# A nanobody against a Flavobacterium lipocalin

The target is a lipocalin family protein from Flavobacterium.

Target sequence: MKKIIVLILFVSLGCSDSEDNSNGLMMNKIVGDWKLVGYYDDEEDPETGLNYHTVENGFETTFRQNKTFETTFIPSGTYSGKFNIANDSILTFNYATTPSGISNPERFKILILNDNVLEYVAPGAIFGPQLRLEKINNP

Starting nanobody, numbered sequentially along the chain: QVQLVESGGGLVQAGGSLRLSCAASGFSVISNNMAWYRQAPGKEREWVAAIYAYVRVIKYADSVKGRFTISRDNAKNTVYLQMNSLKPEDTAVYYCYVHFGENYWGQGTQVTVSA

Predicted starting complex, target first:
């Protein structure tokens, strides 16, 4: 009686170790629909004293579990392709059709990723915004 | 190859105007964040104006706000800096900048504003 229950529990517990992979955890968090809501730069807003600035009508990006994405990030339209997260922080967009004048693949460094917030930057740029996206319709 | 070529600098009296141009090749000015910087003799290079592609925002340093206007011409792949009401303290070498995988600078164009 007790030995059979214990064996079932051990088999179940042993199967979960592969889920502790940090890239797998980040993949689970990034899947969904995201909207740009603001950005940070080196300039303080004179009314708030903060380096954060809100955005109306920000672009939207969808990341899917099959590692595909769709985005209005590029001003000229809607683009899609495959994405990857490497080294716990490097978000790579591999566009199916290269947007005119864009580096393909395009890489960003993730600074924050949780269930509701995605923030990233262009790695190595001396200027440019840290983008803040919030998940759409994530209860 | 990414290339930035500034032009339009020169000598002007205080209160005058100049328009700087930054002709870009190897990338698109509409799809990438672009900026103007300047460096006066004996000073560090300082940011002047930026046009952010992804957030669709234009920003200016406080010292030039209301006098300078950044714009772009997508057909010519060129970014402009219209400089009005120029002051002697605007005297500097002006640089165009982009980050496109790496950081790129033009060679600069001299602006000199005489009293």
């Amino acid at each position: 009686m007790k030995k059979i229950i214990v064996l079932i529990l051990f088999v179940s517990l042993g199967c979960s170790d592969s889920e502790d992979n940090s890239n797998g955890l980040m993949m689970n968090k990034i899947v969904g629909d995201w909207k740009l809501v603001g950005y940070y730069d080196d300039e303080e807003d004179p009314e708030t004293g903060l380096n954060y600035h809100t955005v109306e009508n920000g672009f939207e990006t969808t990341f899917r579990q099959n590692k595909t994405f769709e985005t209005t990030f590029i001003p000229s339209g809607t683009y899609s392709g495959k994405f990857n997260i490497a080294n716990d922080s490097i978000l790579t967009f591999n566009y199916a059709t290269t947007p005119s004048g864009i580096s393909n693949p395009e890489r960003f460094k993730i600074l924050i990723l949780n269930d509701n917030v995605l923030e990233y930057v262009a790695p190595g740029a001396i200027f440019g915004p840290q983008l803040r996206l919030e998940k759409i319709n994530n209860p | 190859q990414v290339q930035l070529v500034e032009s339009g600098g020169g000598l002007v009296q205080a209160g005058g105007s100049l328009r700087l141009s930054c002709a870009a090749s190897g990338f698109s000015v509409i799809s990438n964040n672009m900026a103007w910087y300047r460096q006066a003799p004996g000073k560090e290079r300082e940011w002047v104006a930026a046009i952010y592609a992804y957030v669709r925002v234009i920003k200016y340093a406080d010292s030039v706000k209301g006098r300078f206007t950044i714009s772009r011409d997508n057909a010519k792949n060129t970014v402009y800096l219209q400089m009005n009401s120029l002051k002697p303290e605007d005297t500097a070498v002006y640089y165009c900048y982009v980050h496109f995988g790496e950081n790129y600078w033009g060679q600069g164009t001299q602006v000199t504003v005489s009293a």

Nothing here is measured in a laboratory: the structures are predicted, and each effect is judged by a computed score.

## CDR2 and the target's acidic residues

With arginine in place of Tyr54, the nanobody is predicted to bind better. The tyrosine lies against the target's Phe73 and Ile74 and forms a hydrogen bond with its Glu106. The arginine lies against target Phe59 and Phe73 and meets Glu106 in a salt bridge. A long side chain with a flat, positive tip plausibly suits a site that offers aromatic rings beside an acid. This mutant becomes the working design.

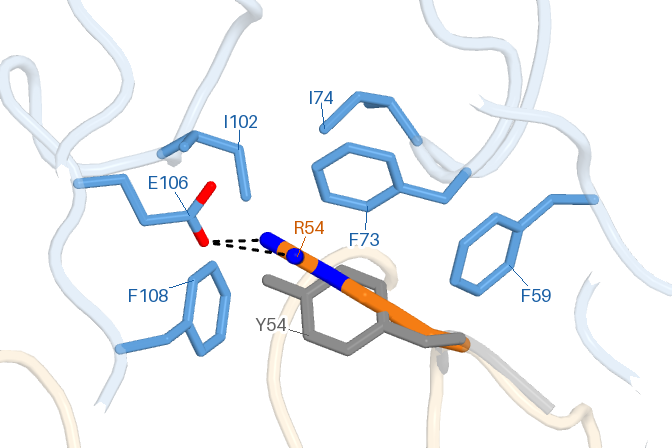
Arginine (orange) in place of Tyr54 (gray), with target residues in blue, including Phe59, Phe73, Ile74 and Glu106. Only one of the repeated predictions is pictured each time, with dashes for its possible hydrogen bonds; the text follows the consensus of the predictions, so the two can differ.

Methionine in place of Lys59 gives a far lower predicted affinity. The lysine rests on the target's Tyr39 and forms salt bridges with its Asp41 and Glu43, whereas the mutant cannot be placed reliably on the target. Methionine has similar reach but no charge, which suggests that pairing with this acidic loop is what matters. Lys59 stays.

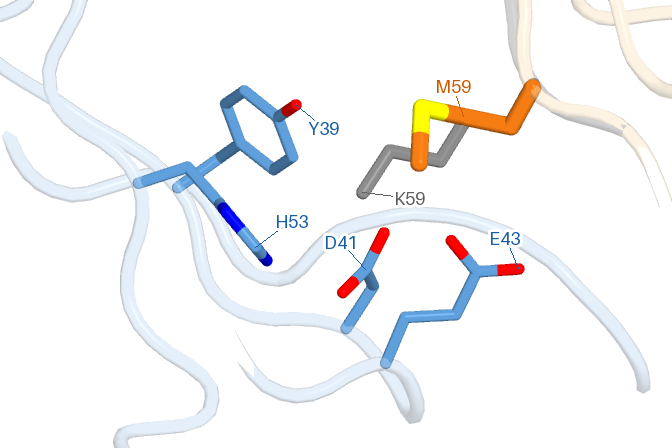
Methionine in place of Lys59, laid onto the earlier design's pose, near target Tyr39, Asp41 and Glu43.

## Nonpolar contacts of CDR3 and CDR2

The mutant with leucine in place of Phe100 is inferior by the score. In CDR3, the phenylalanine ring covers the target's Gly101, Ile102 and Ser103, while leucine only grazes Ser103. The binder's Asp62 also comes near the like charge of target Glu43. A broad, flat ring probably covers this loop better than a smaller, branched side chain can, and Phe100 is kept.

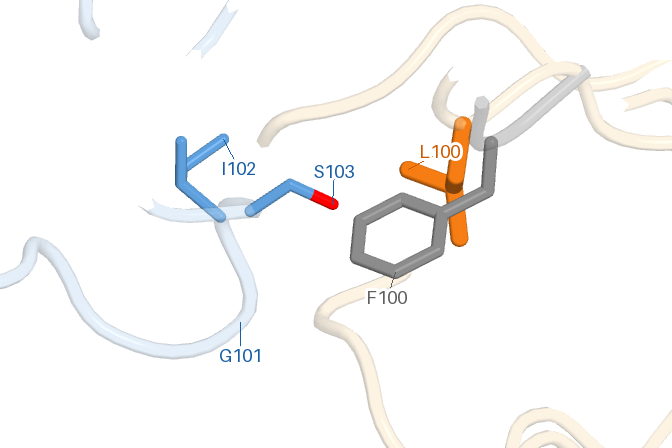
Leucine in place of Phe100, beside target Gly101, Ile102 and Ser103.

Asparagine in place of Ile30, together with threonine in place of Val55, is predicted to be very harmful. The binder's Ile30, in CDR1, has no consistent partner at this stage, while its Val55 touches Tyr39 and the target's own Val55. The mutant yields no dependable model of the complex. Threonine may be too polar for the valine's site, but the effects of the two mutations cannot be separated, and neither is adopted.

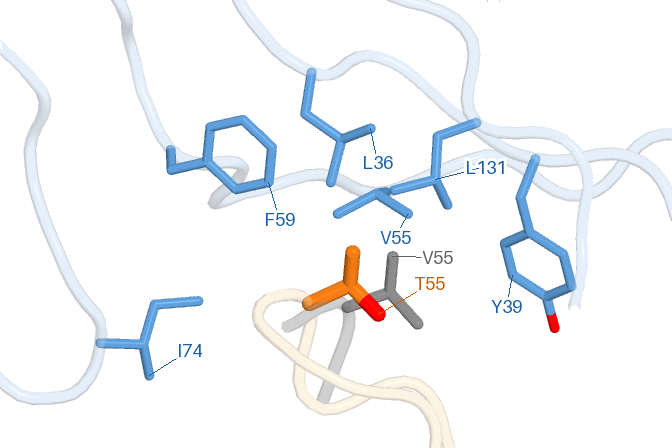
Threonine in place of the binder's Val55, among target residues including Leu36, Tyr39 and Val55.

## CDR3 and CDR1 along the target's loops

With tyrosine in place of His99, predicted affinity is higher. Both residues hydrogen-bond to the backbone of the target's Pro123 and touch its Ala125, but tyrosine trades contact with Gly124 for packing against Ala122 and Pro123. Nearby in CDR3, the binder's Asn103 settles against target Ala125 and Ile126 and gains a hydrogen bond to the Ile126 backbone. Aromatic rings pack well against proline, and the larger ring seems to seat CDR3 more closely along this loop. Tyr99 joins the working design.

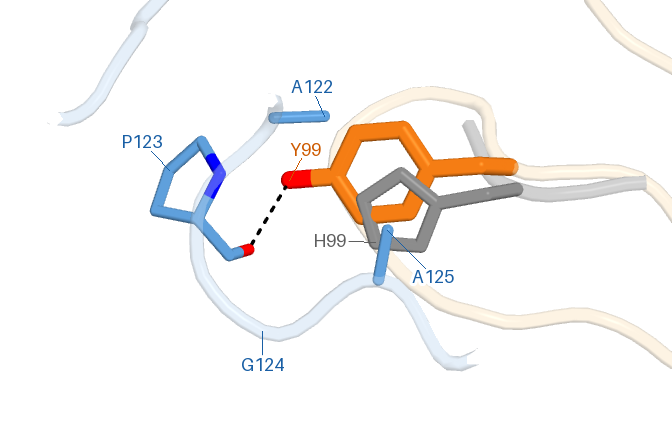
Tyrosine in place of His99, beside target Ala122, Pro123, Gly124 and Ala125.

A mutant carrying threonine in place of Ser28 and asparagine in place of Ser31 is superior by the score. These CDR1 serines simply touch the target's Gly101 and Ile102, respectively. Thr28 hydrogen-bonds to target Ser100 and the backbone of Gly101, while Asn31 bonds to the backbone of Ser100 and lies against target Phe73 and Ile102. The new hydrogen bonds are a likely source of the gain, though neither mutation can be credited alone.

In the same mutant, the binder's Val55 shifts from target Val55 to Leu36. Its Arg54 loses the salt bridge to target Glu106, so that pairing appears dispensable. Both mutations are carried forward.

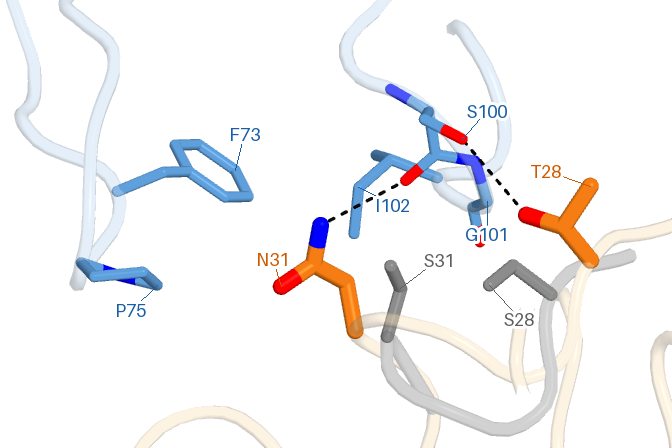
Threonine in place of Ser28 and asparagine in place of Ser31, near target Phe73, Ser100, Gly101 and Ile102.

## CDR3 around the target's Ile126

Methionine in place of Val57, combined with phenylalanine in place of Tyr97, leaves predicted affinity much lower. Val57 in CDR2 rests on the target's Tyr39. Tyr97 in CDR3 lies against target Ile126 and Phe127 and hydrogen-bonds to their backbone. No convincing bound arrangement emerges for the mutant. The missing hydroxyl is a plausible cause, but so is crowding by the longer methionine. Both mutations are discarded.

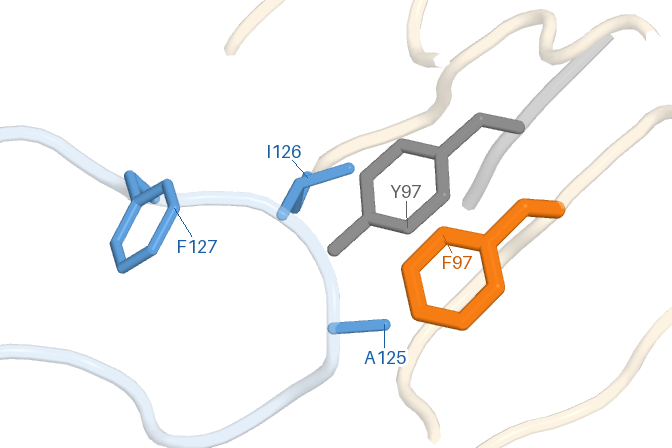
Phenylalanine in place of Tyr97, beside target Ala125, Ile126 and Phe127.

With phenylalanine in place of Asn103, the nanobody is predicted to bind far worse. The asparagine hydrogen-bonds to the backbone of target Gly124 and Ile126, whereas the ring merely leans on Gly124 and Ala125. The binder's Tyr97 also loses its bond to the Ile126 backbone, and several CDR2 contacts shift. Nonpolar bulk seems a poor substitute for an amide that pairs with exposed backbone, and Asn103 remains.

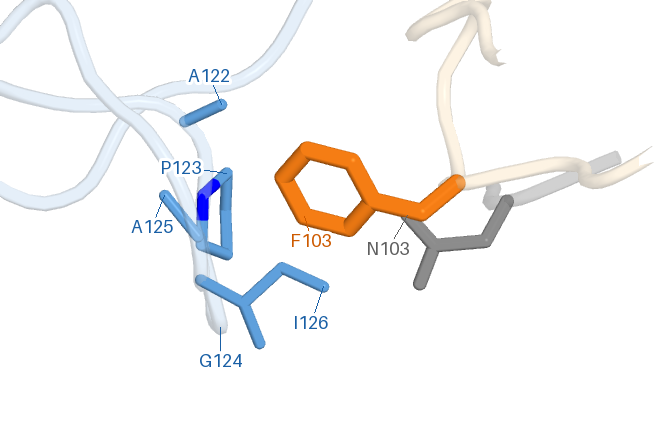
Phenylalanine in place of Asn103, along the target's Ala122 to Ile126.

Arginine in place of Tyr97 is far inferior by the score. It still lies against the target's Ile126 and Phe127, but without the tyrosine's hydrogen bonds to their backbone. The binder's Trp47 and Ala50 also lose touch with Phe127, and added CDR1 contacts do not compensate. The site probably favors an uncharged ring holding a hydroxyl in position over a flexible, charged chain. The working design keeps Tyr97.

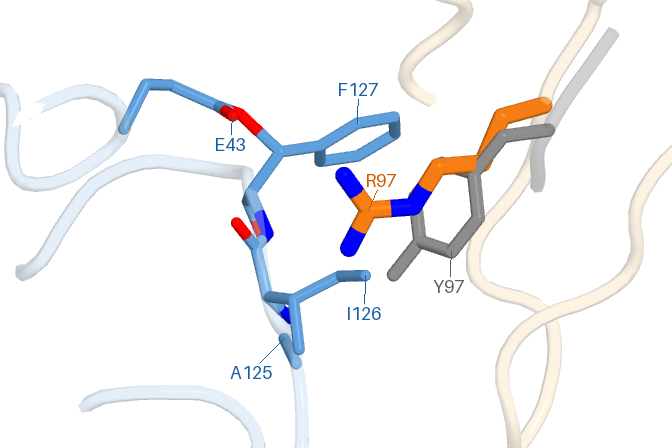
Arginine in place of Tyr97, with target Glu43, Ala125, Ile126 and Phe127.

## The CDR2 loop and its neighbors

Glycine in place of both Arg54 and Arg56 is predicted to be strongly harmful. Arg54 lies on the target's Phe59 and Phe73, and Arg56 on its Ile74, but neither glycine holds a lasting contact. The binder's Val55 and Val57 also come away from target Tyr39, and Val55 from Leu36. Lost side chains and a more flexible backbone may both loosen the loop, though this mutant alone cannot show which position matters more. It is set aside.

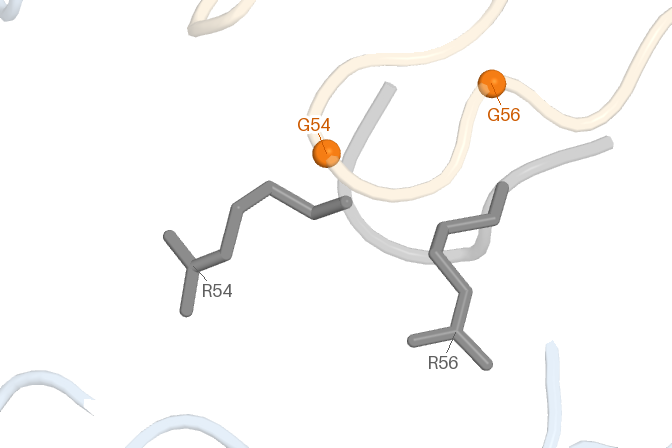
Glycine in place of Arg54 and Arg56, with the old binder laid onto the new pose and no target residue near enough to draw.

Tyrosine in place of the binder's Val55 makes predicted affinity far lower. The valine fits against the target's Leu36 and Tyr39, whereas the tyrosine reaches to Pro129 and Leu131. The binder's Tyr52 loses its packing with target Asp41, and Arg54 leaves target Phe59 while regaining the Glu106 salt bridge. The ring is probably too large for the valine's niche and disturbs its neighbors. Valine is retained.

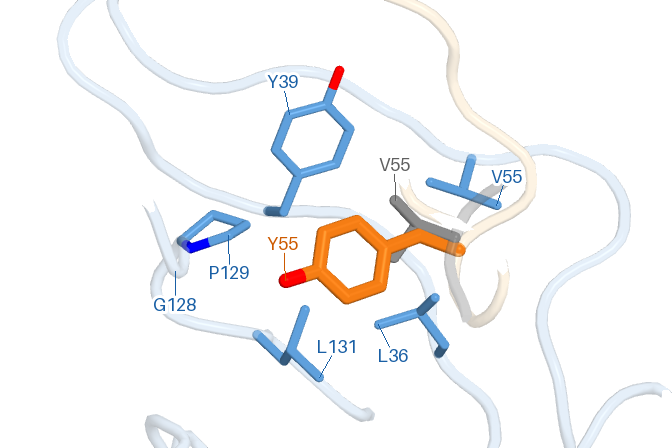
Tyrosine in place of the binder's Val55, among target residues including Leu36, Tyr39, Pro129 and Leu131.

The mutant with glutamine in place of Asn33 and lysine in place of Arg54 is predicted to bind much worse. Asn33 in CDR1 only brushes the target's Gly128 and Pro129, while Arg54 lies against its Phe59 and Phe73. The mutant's position on the target is too uncertain for new contacts to be read. Lysine keeps the charge but lacks arginine's flat tip, and glutamine may need more room than is available. Either could be responsible, and neither is kept.

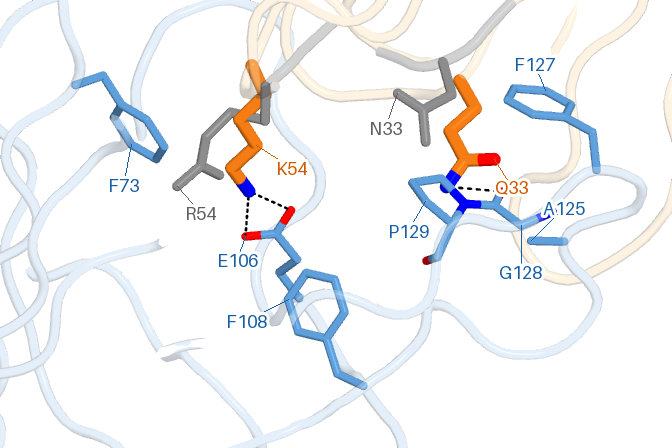
Glutamine in place of Asn33 and lysine in place of Arg54, with target residues including Phe73, Glu106, Gly128 and Pro129.

On its own, glycine in place of Arg56 is predicted to be harmless, with about the same result as the working design. Position 56 gives up its contact with the target's Ile74, but the binder's Asn31 and Arg54 take it over, the latter leaving target Phe59. The damage in the double glycine mutant therefore probably comes from losing Arg54, alone or in combination with the second glycine. With no gain, the working design keeps Arg56.

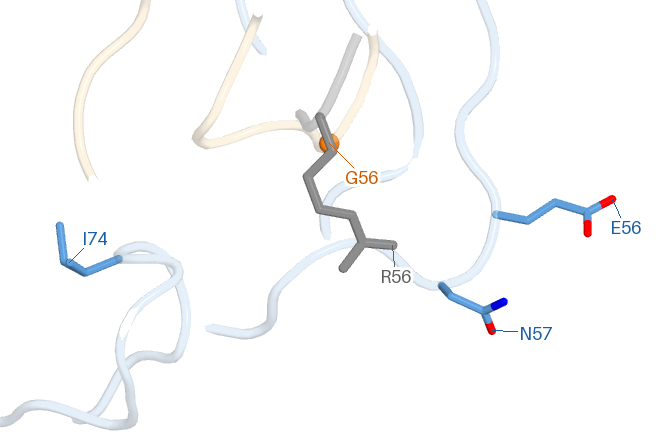
Glycine in place of the binder's Arg56, near target Glu56, Asn57 and Ile74.

Lysine in place of Tyr52 is greatly inferior by the score. The tyrosine sits among the target's Tyr39, Asp41, Phe127 and Pro129 and hydrogen-bonds to Asp41. With lysine, no trustworthy complex is predicted. Although lysine could in principle pair with the aspartate, it presumably cannot replace a ring that bridges these separate stretches of the target. Tyr52 stays.

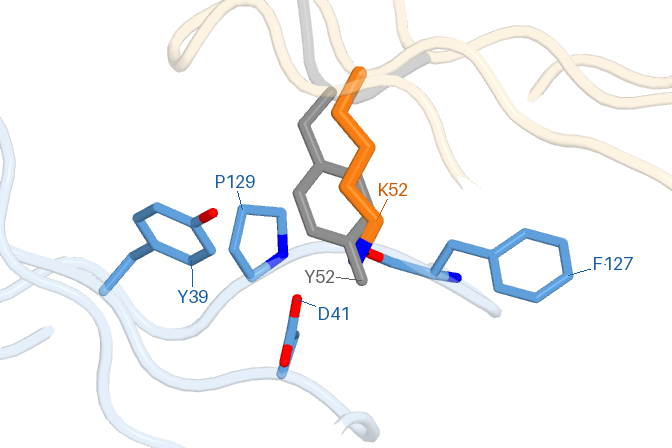
Lysine in place of Tyr52, among target Tyr39, Asp41, Phe127 and Pro129.

## The target loop from Ala122 to Phe127

With aspartate in place of Asn103, predicted affinity is much lower. The aspartate still touches the target's Ile126 and bonds to its backbone, but the bond to Gly124 and the contact with Ala125 disappear. Aspartate has nearly the shape of asparagine, yet its charged side chain cannot donate a hydrogen bond. Taken with the phenylalanine mutant, this suggests a need for a neutral donor, and Asn103 is retained.

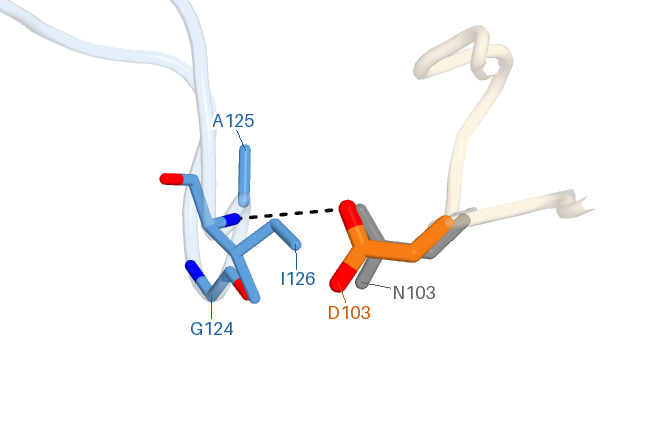
Aspartate in place of Asn103, beside target Gly124, Ala125 and Ile126.

Glutamate in place of Ala35 is predicted to be harmful. This CDR1 alanine sits against the target's Phe127, which the glutamate scarcely contacts. The binder's Trp47 and Ala50 lose that ring as well, and new polar contacts from its Asn31 and Arg54 do not make up the difference. A larger, charged side chain likely disrupts the nonpolar seat for Phe127. The mutation is dropped.

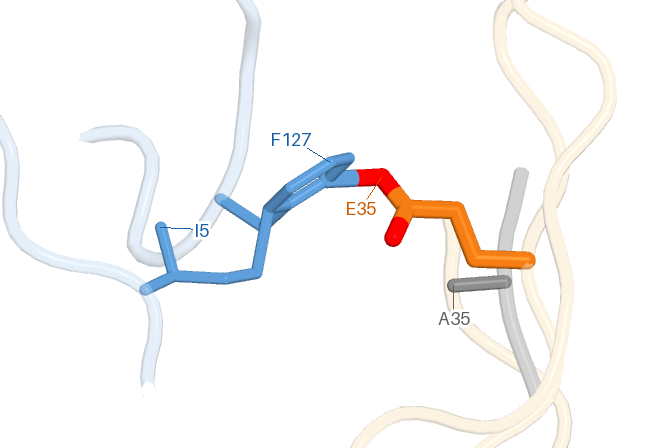
Glutamate in place of Ala35, with target Ile5 and Phe127.

With arginine in place of Tyr99, the nanobody is predicted to bind far worse. Arginine keeps the hydrogen bond to the backbone of target Pro123, but like the original histidine it lies against Gly124 and Ala125, without packing against Ala122 or Pro123. The binder's Asn103 also loses contact with Ala125. Since histidine, tyrosine and arginine all make the hydrogen bond, tyrosine's advantage probably lies in the fit of its ring. Tyr99 is kept.

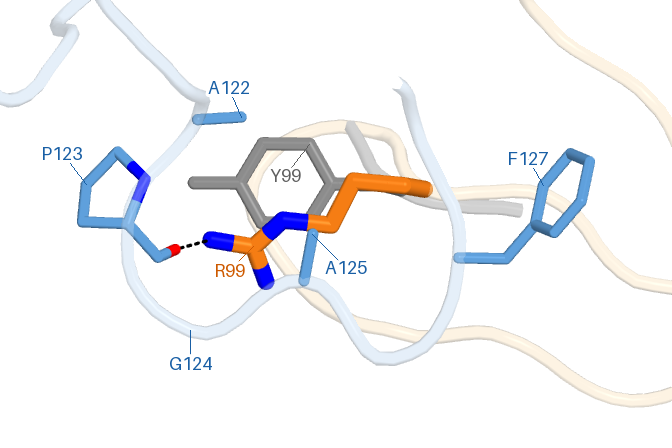
Arginine in place of Tyr99, beside the target's Ala122 to Ala125 and Phe127.

## The whole interface

The best design carries threonine in place of Ser28, asparagine in place of Ser31, arginine in place of Tyr54 and tyrosine in place of His99. It is predicted to bind far better than the starting nanobody, and its interface is modelled with confidence.

Final sequence: QVQLVESGGGLVQAGGSLRLSCAASGFTVINNNMAWYRQAPGKEREWVAAIYARVRVIKYADSVKGRFTISRDNAKNTVYLQMNSLKPEDTAVYYCYVYFGENYWGQGTQVTVSA

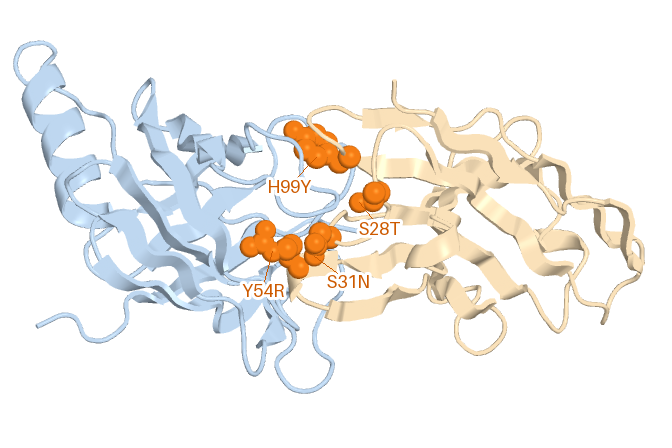
The final complex, with the target in pale blue, the binder in pale orange and the side chains that differ from the start as orange spheres.

The predictions favor a binder that surrounds the target's Ile126 and Phe127 with uncharged side chains and hydrogen-bonds to the backbone of their loop. The binder's Ala35, Trp47, Ala50 and Trp105 supply nonpolar surface, tyrosines at 52, 97 and 99 combine ring packing with hydrogen bonds, and Asn103 supplies a neutral amide. Along the target's Ser100 to Ser103, the preference is for an aromatic ring at binder position 100 and the polar pair Thr28 and Asn31.

In CDR2, the predictions favor a positive charge at 59, facing target Asp41 and Glu43, and a compact nonpolar residue at 55. Arginine is preferred at 54, beside target Phe59 and Phe73, while position 56 tolerates losing its side chain. The salt bridge to target Glu106 is a poor guide, since it is absent from the best design and present in several inferior mutants.

The changes to avoid, by these predictions, are new charges facing the loop around target Phe127, extra bulk at binder positions 55 and 103, and loss of the rings at 52, 97, 99 and 100 or of the charge at 59.